# Editing a nanobody against histone H1

The surface this nanobody covered on histone H1 from Cyanidiaceae was helical. One stretch mixed alanines and other nonpolar residues with several acidic side chains, and a second was rich in lysine and arginine. No binding was measured; every structure and outcome here came from a predictive model.

Target sequence: MVGNNTEAGMAKFLELKAAFEDVYEDTTKFFEKGNKAAAVRARKKLLRLREIAQEMRVLIQQTKAQLEQEHKTARTSGGGGGLGADNQVSMGE

Starting nanobody: QVQLQESGGGLVQAGGSLRLSCAASGSISSKAVTGWYRQAPGKQREFVAISYRTETVYAGSVKGRFTISRDNAKNTVYLQMNSLEPEDTAVYYCNVFTILVHYWGQGTQVTVSA

Modelled complex:
Amino acid sequence: MVGNNTEAGMAKFLELKAAFEDVYEDTTKFFEKGNKAAAVRARKKLLRLREIAQEMRVLIQQTKAQLEQEHKTARTSGGGGGLGADNQVSMGE
Amino acid sequence: QVQLQESGGGLVQAGGSLRLSCAASGSISSKAVTGWYRQAPGKQREFVAISYRTETVYAGSVKGRFTISRDNAKNTVYLQMNSLEPEDTAVYYCNVFTILVHYWGQGTQVTVSA
């Protein structure tokens, strides 16, 4: 099943993208302009970004495990013709 | 701090349409991720639709039937739900992700009868 887990993964990745861009603003304010309050915000946001990245790593591993189980089930059922049965599921949070 | 209030839920027959609204108490940044999630009885909350700038991702089960949008002047996020099925029955929650924090509404019930 192609769909639910991959879409949930892409949704989480969109959150990661947004988080990175938020951190980018404070990081550039500090390193380019010396804004010390931005340094404090950037360090805090980088810790949160690391957490979101870890959530993404877990989601990737769960999706990979789901795909491997689906391929294993299809291969066992199909006797070597299982390539047409690949699918995925939503991971949820 | 942003407070979110969903509206537009209700009872509708299968095949029907509803439009959900999510009004925010404060300005929603153009850099915020806006989204809709749902929770059916006895199930975990699942994403339905998420939007960031020009990018949108839909759950496979609603793709082609549901459309997320926002009106920045009204500080409101929408979910247009077409071709509703009984399996869409759930409490629908608005979500805004900004400054690395998820803000949630209280939810609105959608019930789709056969």
């Amino acid at each position: 099943m192609v769909g639910n887990n991959t879409e949930a993964g892409m949704a989480k990745f969109l959150e990661l993208k947004a988080a990175f861009e938020d951190v980018y603003e404070d990081t550039t304010k500090f390193f380019e302009k010396g804004n010390k309050a931005a340094a404090v915000r950037a360090r805090k946001k980088l810790l949160r970004l690391r957490e979101i990245a870890q959530e993404m790593r877990v989601l990737i591993q769960q999706t990979k495990a789901q795909l491997e189980q689906e391929h294993k089930t299809a291969r066992t059922s199909g006797g070597g013709g299982g390539l047409g049965a690949d699918n995925q599921v939503s991971m949820g949070e | 701090q942003v407070q979110l209030q969903e509206s537009g839920g209700g009872l509708v027959q299968a095949g029907g349409s509803l439009r959900l609204s999510c009004a925010a108490s404060g300005s929603i940044s153009s850099k915020a991720v806006t989204g809709w999630y749902r929770q059916a009885p006895g199930k975990q909350r699942e994403f339905v639709a998420i939007s960031y700038r020009t990018e949108t991702v839909y759950a496979g089960s609603v793709k082609g039937r549901f459309t997320i949008s926002r009106d920045n002047a009204k500080n409101t996020v929408y979910l247009q739900m077409n071709s509703l099925e009984p399996e869409d029955t759930a409490v629908y929650y608005c979500n805004v992700f900004t400054i690395l924090v998820h803000y949630w509404g209280q939810g609105t019930q959608v019930t789709v009868s056969a």

Numbering runs sequentially along each chain rather than following an antibody scheme. Every edit was to the nanobody, and each mutant was compared with the template, the best design up to that point.

## Ile99Val

Ile99Val, in CDR3, left predicted affinity about the same. Isoleucine had only grazed the target's Asp22 and Lys45, whereas valine packed against both, plus Ala19 and Arg48, and made a backbone hydrogen bond to Arg48. The added contacts brought no clear gain, and the template stayed.

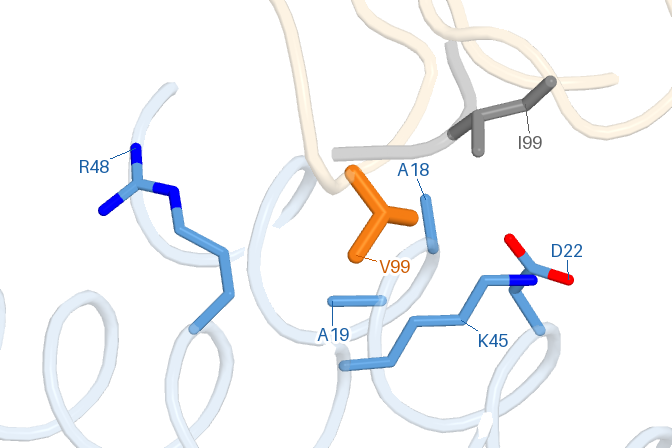
Ile99Val near the target's Ala19, Asp22, Lys45 and Arg48, with the old side chain gray, the new one orange and target residues blue. Each close-up shows one of several predicted models, with close polar atoms joined by dashes; the discussion ignores those that don't recur across predictions.

## Tyr52Lys, Val57Asn, Leu100Ala and His102Asn

This mutant was strongly disfavored by the calculation and could not be placed reliably on the target. In CDR2, Tyr52 had covered the target's Leu14, Lys17, Ala18 and Glu21, and Val57 its Glu7, Met10 and Ala11. In CDR3, Leu100 had rested on the target's Ala19, Lys45 and Arg48, while His102 hydrogen-bonded to Glu15. Removing so much nonpolar surface at once was probably too costly.

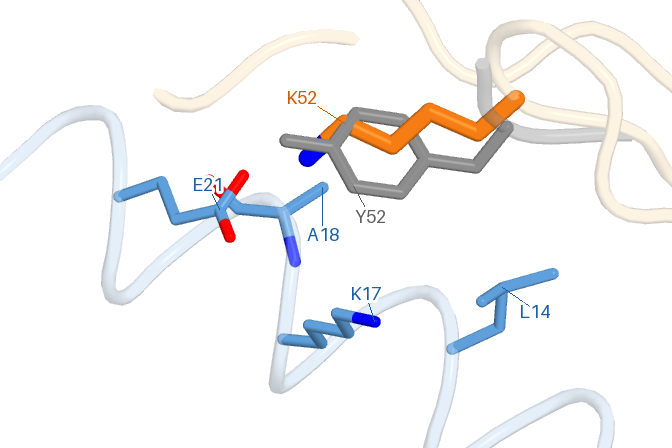
Tyr52Lys, laid onto the earlier pose, beside the target's Leu14, Lys17, Ala18 and Glu21.

## Ile99Leu

Ile99Leu was level with the template by the score and was not kept. Like its isomer, leucine merely brushed the target's Asp22 and Lys45.

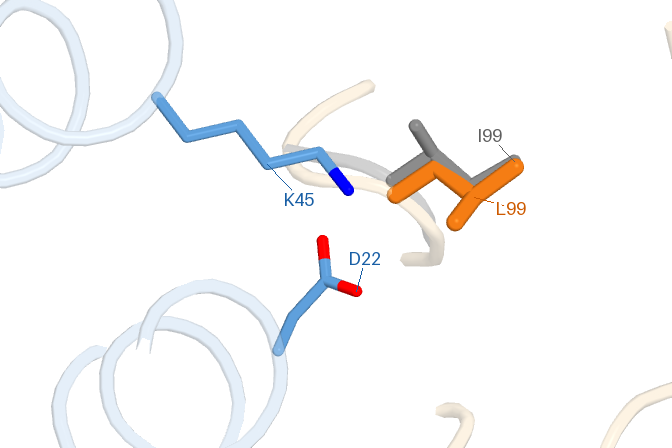
Ile99Leu beside the target's Asp22 and Lys45.

## Lys31Arg, Ile50Tyr, Tyr52Met and Leu100Pro

Predicted affinity decreased sharply with these edits. Arg31 preserved the salt bridge to the target's Glu25, and Tyr50 added a hydrogen bond to its Glu15. However, Met52 gave up the target's Leu14 and Glu21, and Pro100 retained only Arg48. Those losses may have outweighed the gains, though no single edit could be blamed.

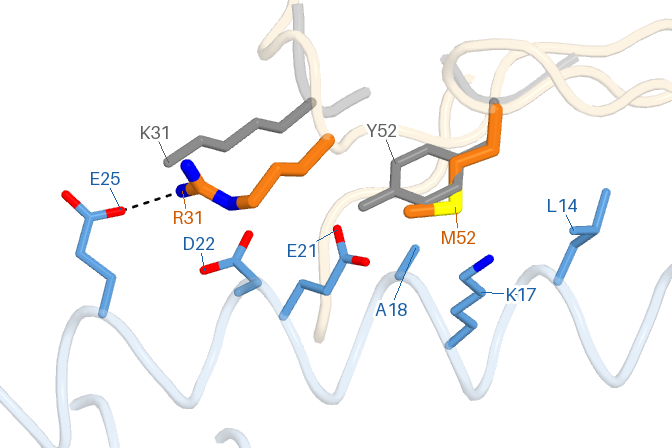
Tyr52Met and Lys31Arg with the target's Leu14, Lys17, Ala18, Glu21, Asp22 and Glu25.

## Lys31Phe

Lys31Phe, in CDR1, increased predicted affinity and became the template. Lysine's salt bridge to the target's Glu25 gave way to a ring lying against Glu21, Asp22 and Glu25. Exposed salt bridges compete with water, so covering the carbon portions of these acidic side chains may have been worth more. The binder's Ile99 also gained a backbone hydrogen bond to the target's Arg48 and contact with Leu49.

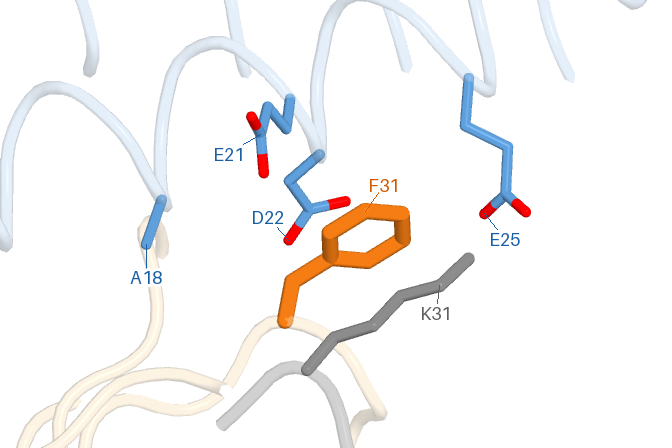
Lys31Phe with the target's Ala18, Glu21, Asp22 and Glu25.

## Arg53Lys, Glu55Asp, Leu100Trp and His102Arg

Together, these edits were predicted to stabilize the complex, and all were carried forward. Lys53 formed a salt bridge with the target's Glu21, which Arg53 had scarcely reached in the template, and Asp55 maintained the one to Lys17. Trp100 extended leucine's packing on the target's Lys44 and Lys45 to Arg48. His102 no longer had a steady partner, whereas Arg102 paired with the target's Glu15, despite sitting near the like-charged Lys12. The credit belonged to the group.

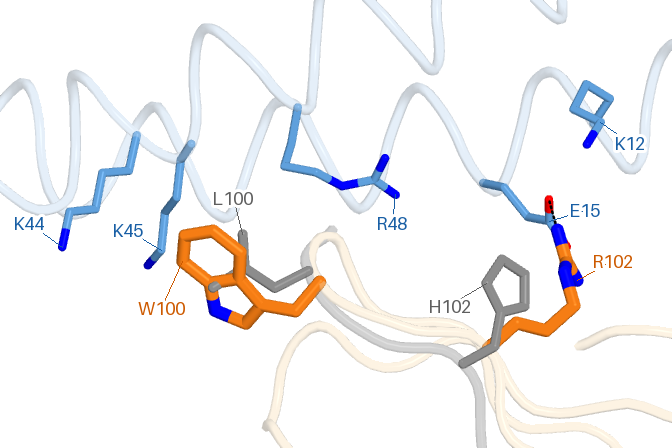
Leu100Trp and His102Arg with the target's Lys12, Glu15, Lys44, Lys45 and Arg48.

## Ile50Leu, Tyr52Asn, Trp100Tyr and Arg102Gly

By the score, this mutant was far inferior, and the model found no dependable binding mode. Asparagine lacked the ring that had covered the target's Leu14, Ala18 and Glu21, and glycine could not pair with its Glu15. Either loss could have contributed, as could the altered packing at binder positions 50 and 100.

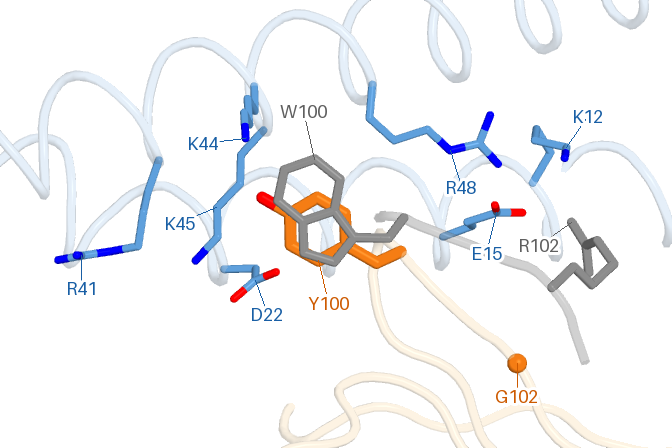
Trp100Tyr and Arg102Gly with target residues including Lys12, Glu15, Lys44, Lys45 and Arg48.

## Phe97Ile

Phe97Ile, in CDR3, was predicted to destabilize the complex. Phenylalanine had touched the target's Glu15 and Ile52, but isoleucine reached only Glu15. The binder's Val33, Phe47 and Ile50 also lost contacts, suggesting that the larger ring had helped seat the wider interface.

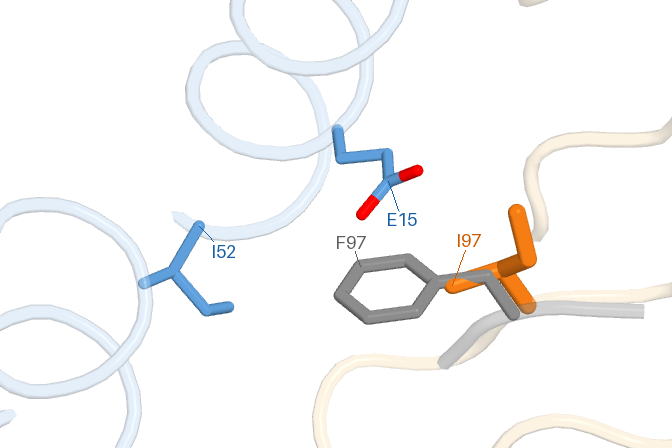
Phe97Ile with the target's Glu15 and Ile52.

## Lys53Arg, Asp55Glu, Val57Ile and Trp100Leu

The calculation showed no real preference here, so the template remained. The salt bridges to the target's Glu21 and Lys17 survived. Ile57 added the target's Glu7 and Leu14, while Leu100 lost Arg48. Reversing three of the earlier four edits at no evident cost hinted that Arg102 mattered, although Ile57 might have offset a loss.

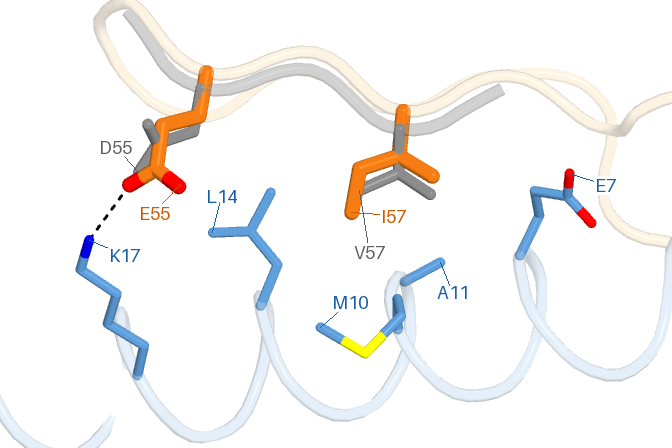
Val57Ile and Asp55Glu with the target's Glu7, Met10, Ala11, Leu14 and Lys17.

## Tyr52Phe

Predicted affinity held steady with Tyr52Phe, which was not adopted. The ring still covered the target's Leu14, Ala18 and Glu21, but the hydrogen bond to Glu21 vanished with the hydroxyl. That bond appeared dispensable.

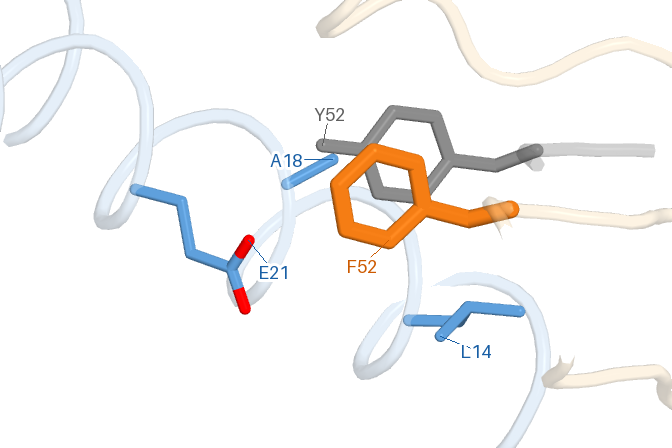
Tyr52Phe with the target's Leu14, Ala18 and Glu21.

## Ile99Gln

Ile99Gln caused a large decrease in predicted affinity. Isoleucine had nestled against the target's Ala19, Lys45 and Arg48, with its backbone hydrogen-bonded to Arg48, but glutamine held no lasting contact. Since valine and leucine had been tolerated in an earlier template, polarity was the likely problem.

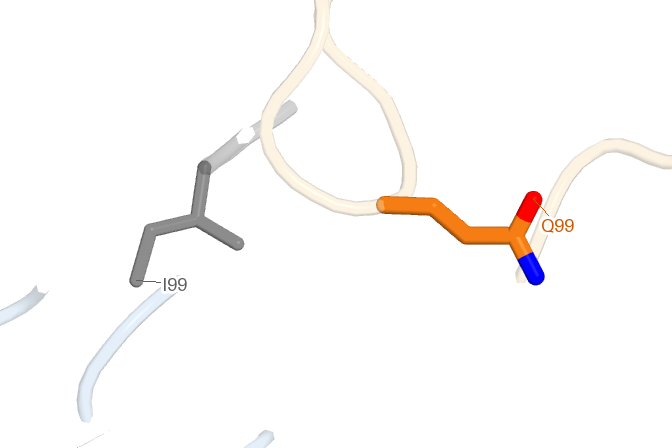
Ile99Gln, with the old binder laid onto the new pose and no target residue near enough to draw.

## Val57Ser

Val57Ser was neither favored nor disfavored, and valine stayed. Serine gave up the packing on the target's Met10 and Ala11, which apparently contributed little.

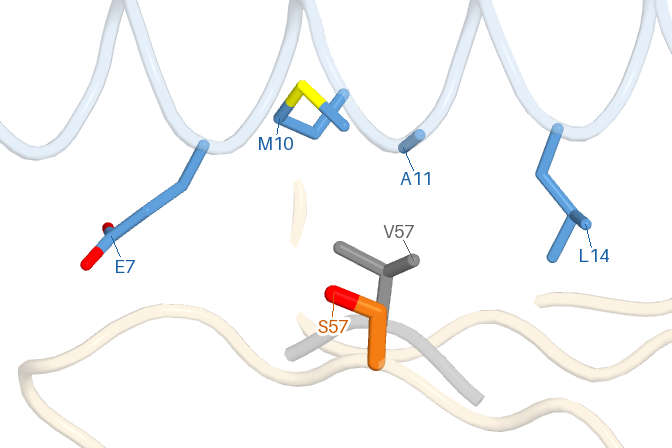
Val57Ser with the target's Glu7, Met10, Ala11 and Leu14.

## Ile50Leu

On its own, Ile50Leu made no clear difference to the score and was set aside. Leucine kept the target's Ala11 but lost Leu14, which the binder's Val57 picked up. This edit alone was therefore unlikely to explain the earlier loss of the binding mode.

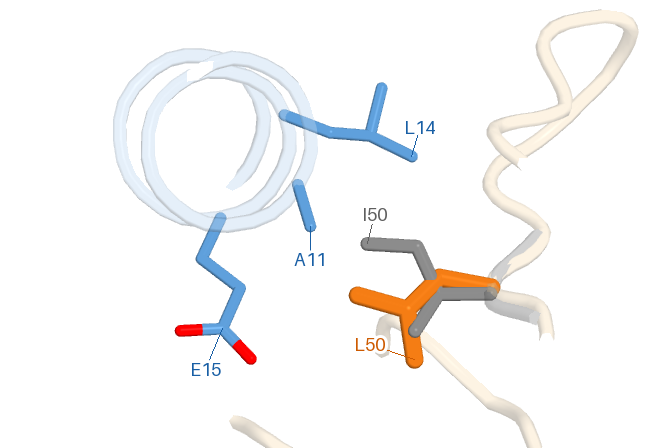
Ile50Leu with the target's Ala11, Leu14 and Glu15.

## Asp55Tyr

With Asp55Tyr, the predicted stability of the complex was essentially unchanged, as was the template. Tyrosine still touched the target's Leu14 and replaced the salt bridge to Lys17 with packing, seemingly an even trade.

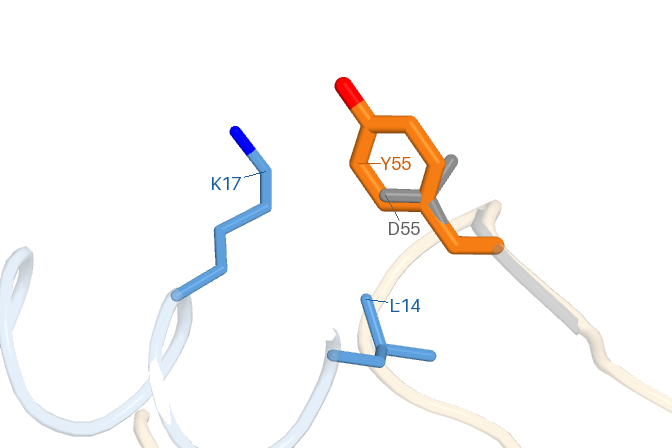
Asp55Tyr with the target's Leu14 and Lys17.

## Thr98Pro

The calculation heavily disfavored Thr98Pro. Threonine had only skimmed the target's Arg48, so losing that contact hardly explained the result. Proline restricts the backbone and may have distorted CDR3 between Phe97 and Ile99. Farther away, the binder's Phe31 lost the target's Glu25, and Ile50 lost Leu14.

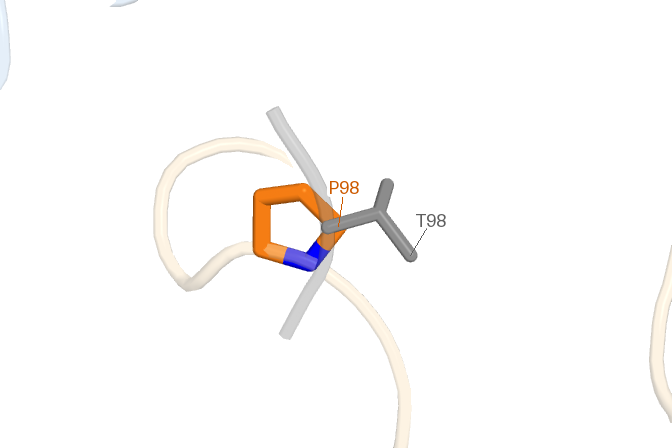
Thr98Pro, with no target residue near enough to draw.

## Ser29Asp

Ser29Asp, in CDR1, left predicted affinity roughly where it was and was not retained. Serine had made glancing contact with the target's Asp22, and aspartate put a like charge there. Water may have screened the repulsion at this edge of the interface.

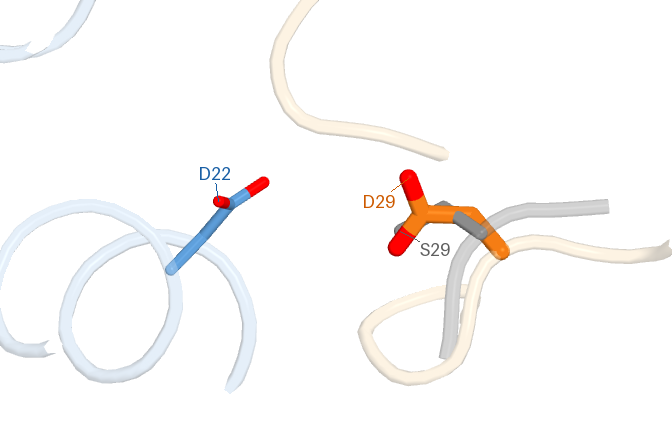
Ser29Asp beside the target's Asp22.

## Tyr52Phe, Val57Trp, Phe97Arg and Ile99Trp

This combination was predicted to destabilize the complex severely, and the nanobody shifted on the target. Arg97 paired with the target's Glu15 but lost Ile52, Trp99 traded Ala19 for Lys44, and Trp57 touched only Met10. The binder's Trp100 came off the target's Lys44 and Lys45, while Arg102 neared the like-charged Arg48. As Tyr52Phe alone had been neutral, the added bulk or charge was the likelier cause.

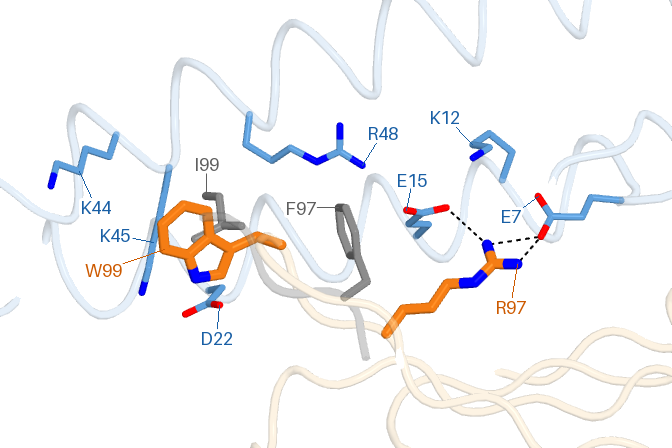
Ile99Trp and Phe97Arg with target residues including Glu15, Lys44, Lys45 and Arg48.

## What this target wants from a binder

The best design carried Lys31Phe, Arg53Lys, Glu55Asp, Leu100Trp and His102Arg. It was far superior to the starting nanobody by the score, with a confidently predicted interface.

Final nanobody: QVQLQESGGGLVQAGGSLRLSCAASGSISSFAVTGWYRQAPGKQREFVAISYKTDTVYAGSVKGRFTISRDNAKNTVYLQMNSLEPEDTAVYYCNVFTIWVRYWGQGTQVTVSA

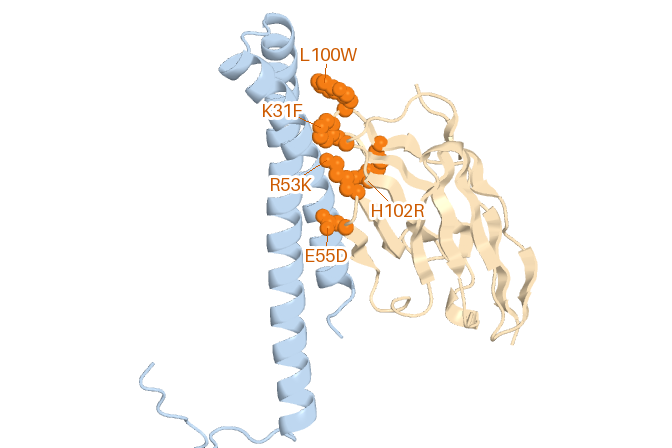
The final complex, with the target pale blue, the binder pale orange and side chains that differ from the start as orange spheres.

The predictions favored nonpolar packing, even on charged parts of this surface. Phenylalanine suited binder position 31, over the target's Glu21, Asp22 and Glu25, and position 97, against Glu15 and Ile52. Position 99 did well with an aliphatic side chain near the target's Ala19, Lys45 and Arg48, alongside tryptophan or leucine at 100. Position 52 accepted tyrosine or phenylalanine over the target's Leu14 and Ala18. Every mutant lacking that ring fared badly, though each carried other edits.

Around this packing, the preferred designs placed Arg102 opposite the target's Glu15 and a positive residue at 53 opposite Glu21. Binder positions 29, 50, 55 and 57 each tolerated the single edit tried. The calculations argued against glutamine at 99, proline at 98, shrinking the ring at 97 to isoleucine, and stripping away several packing side chains at once.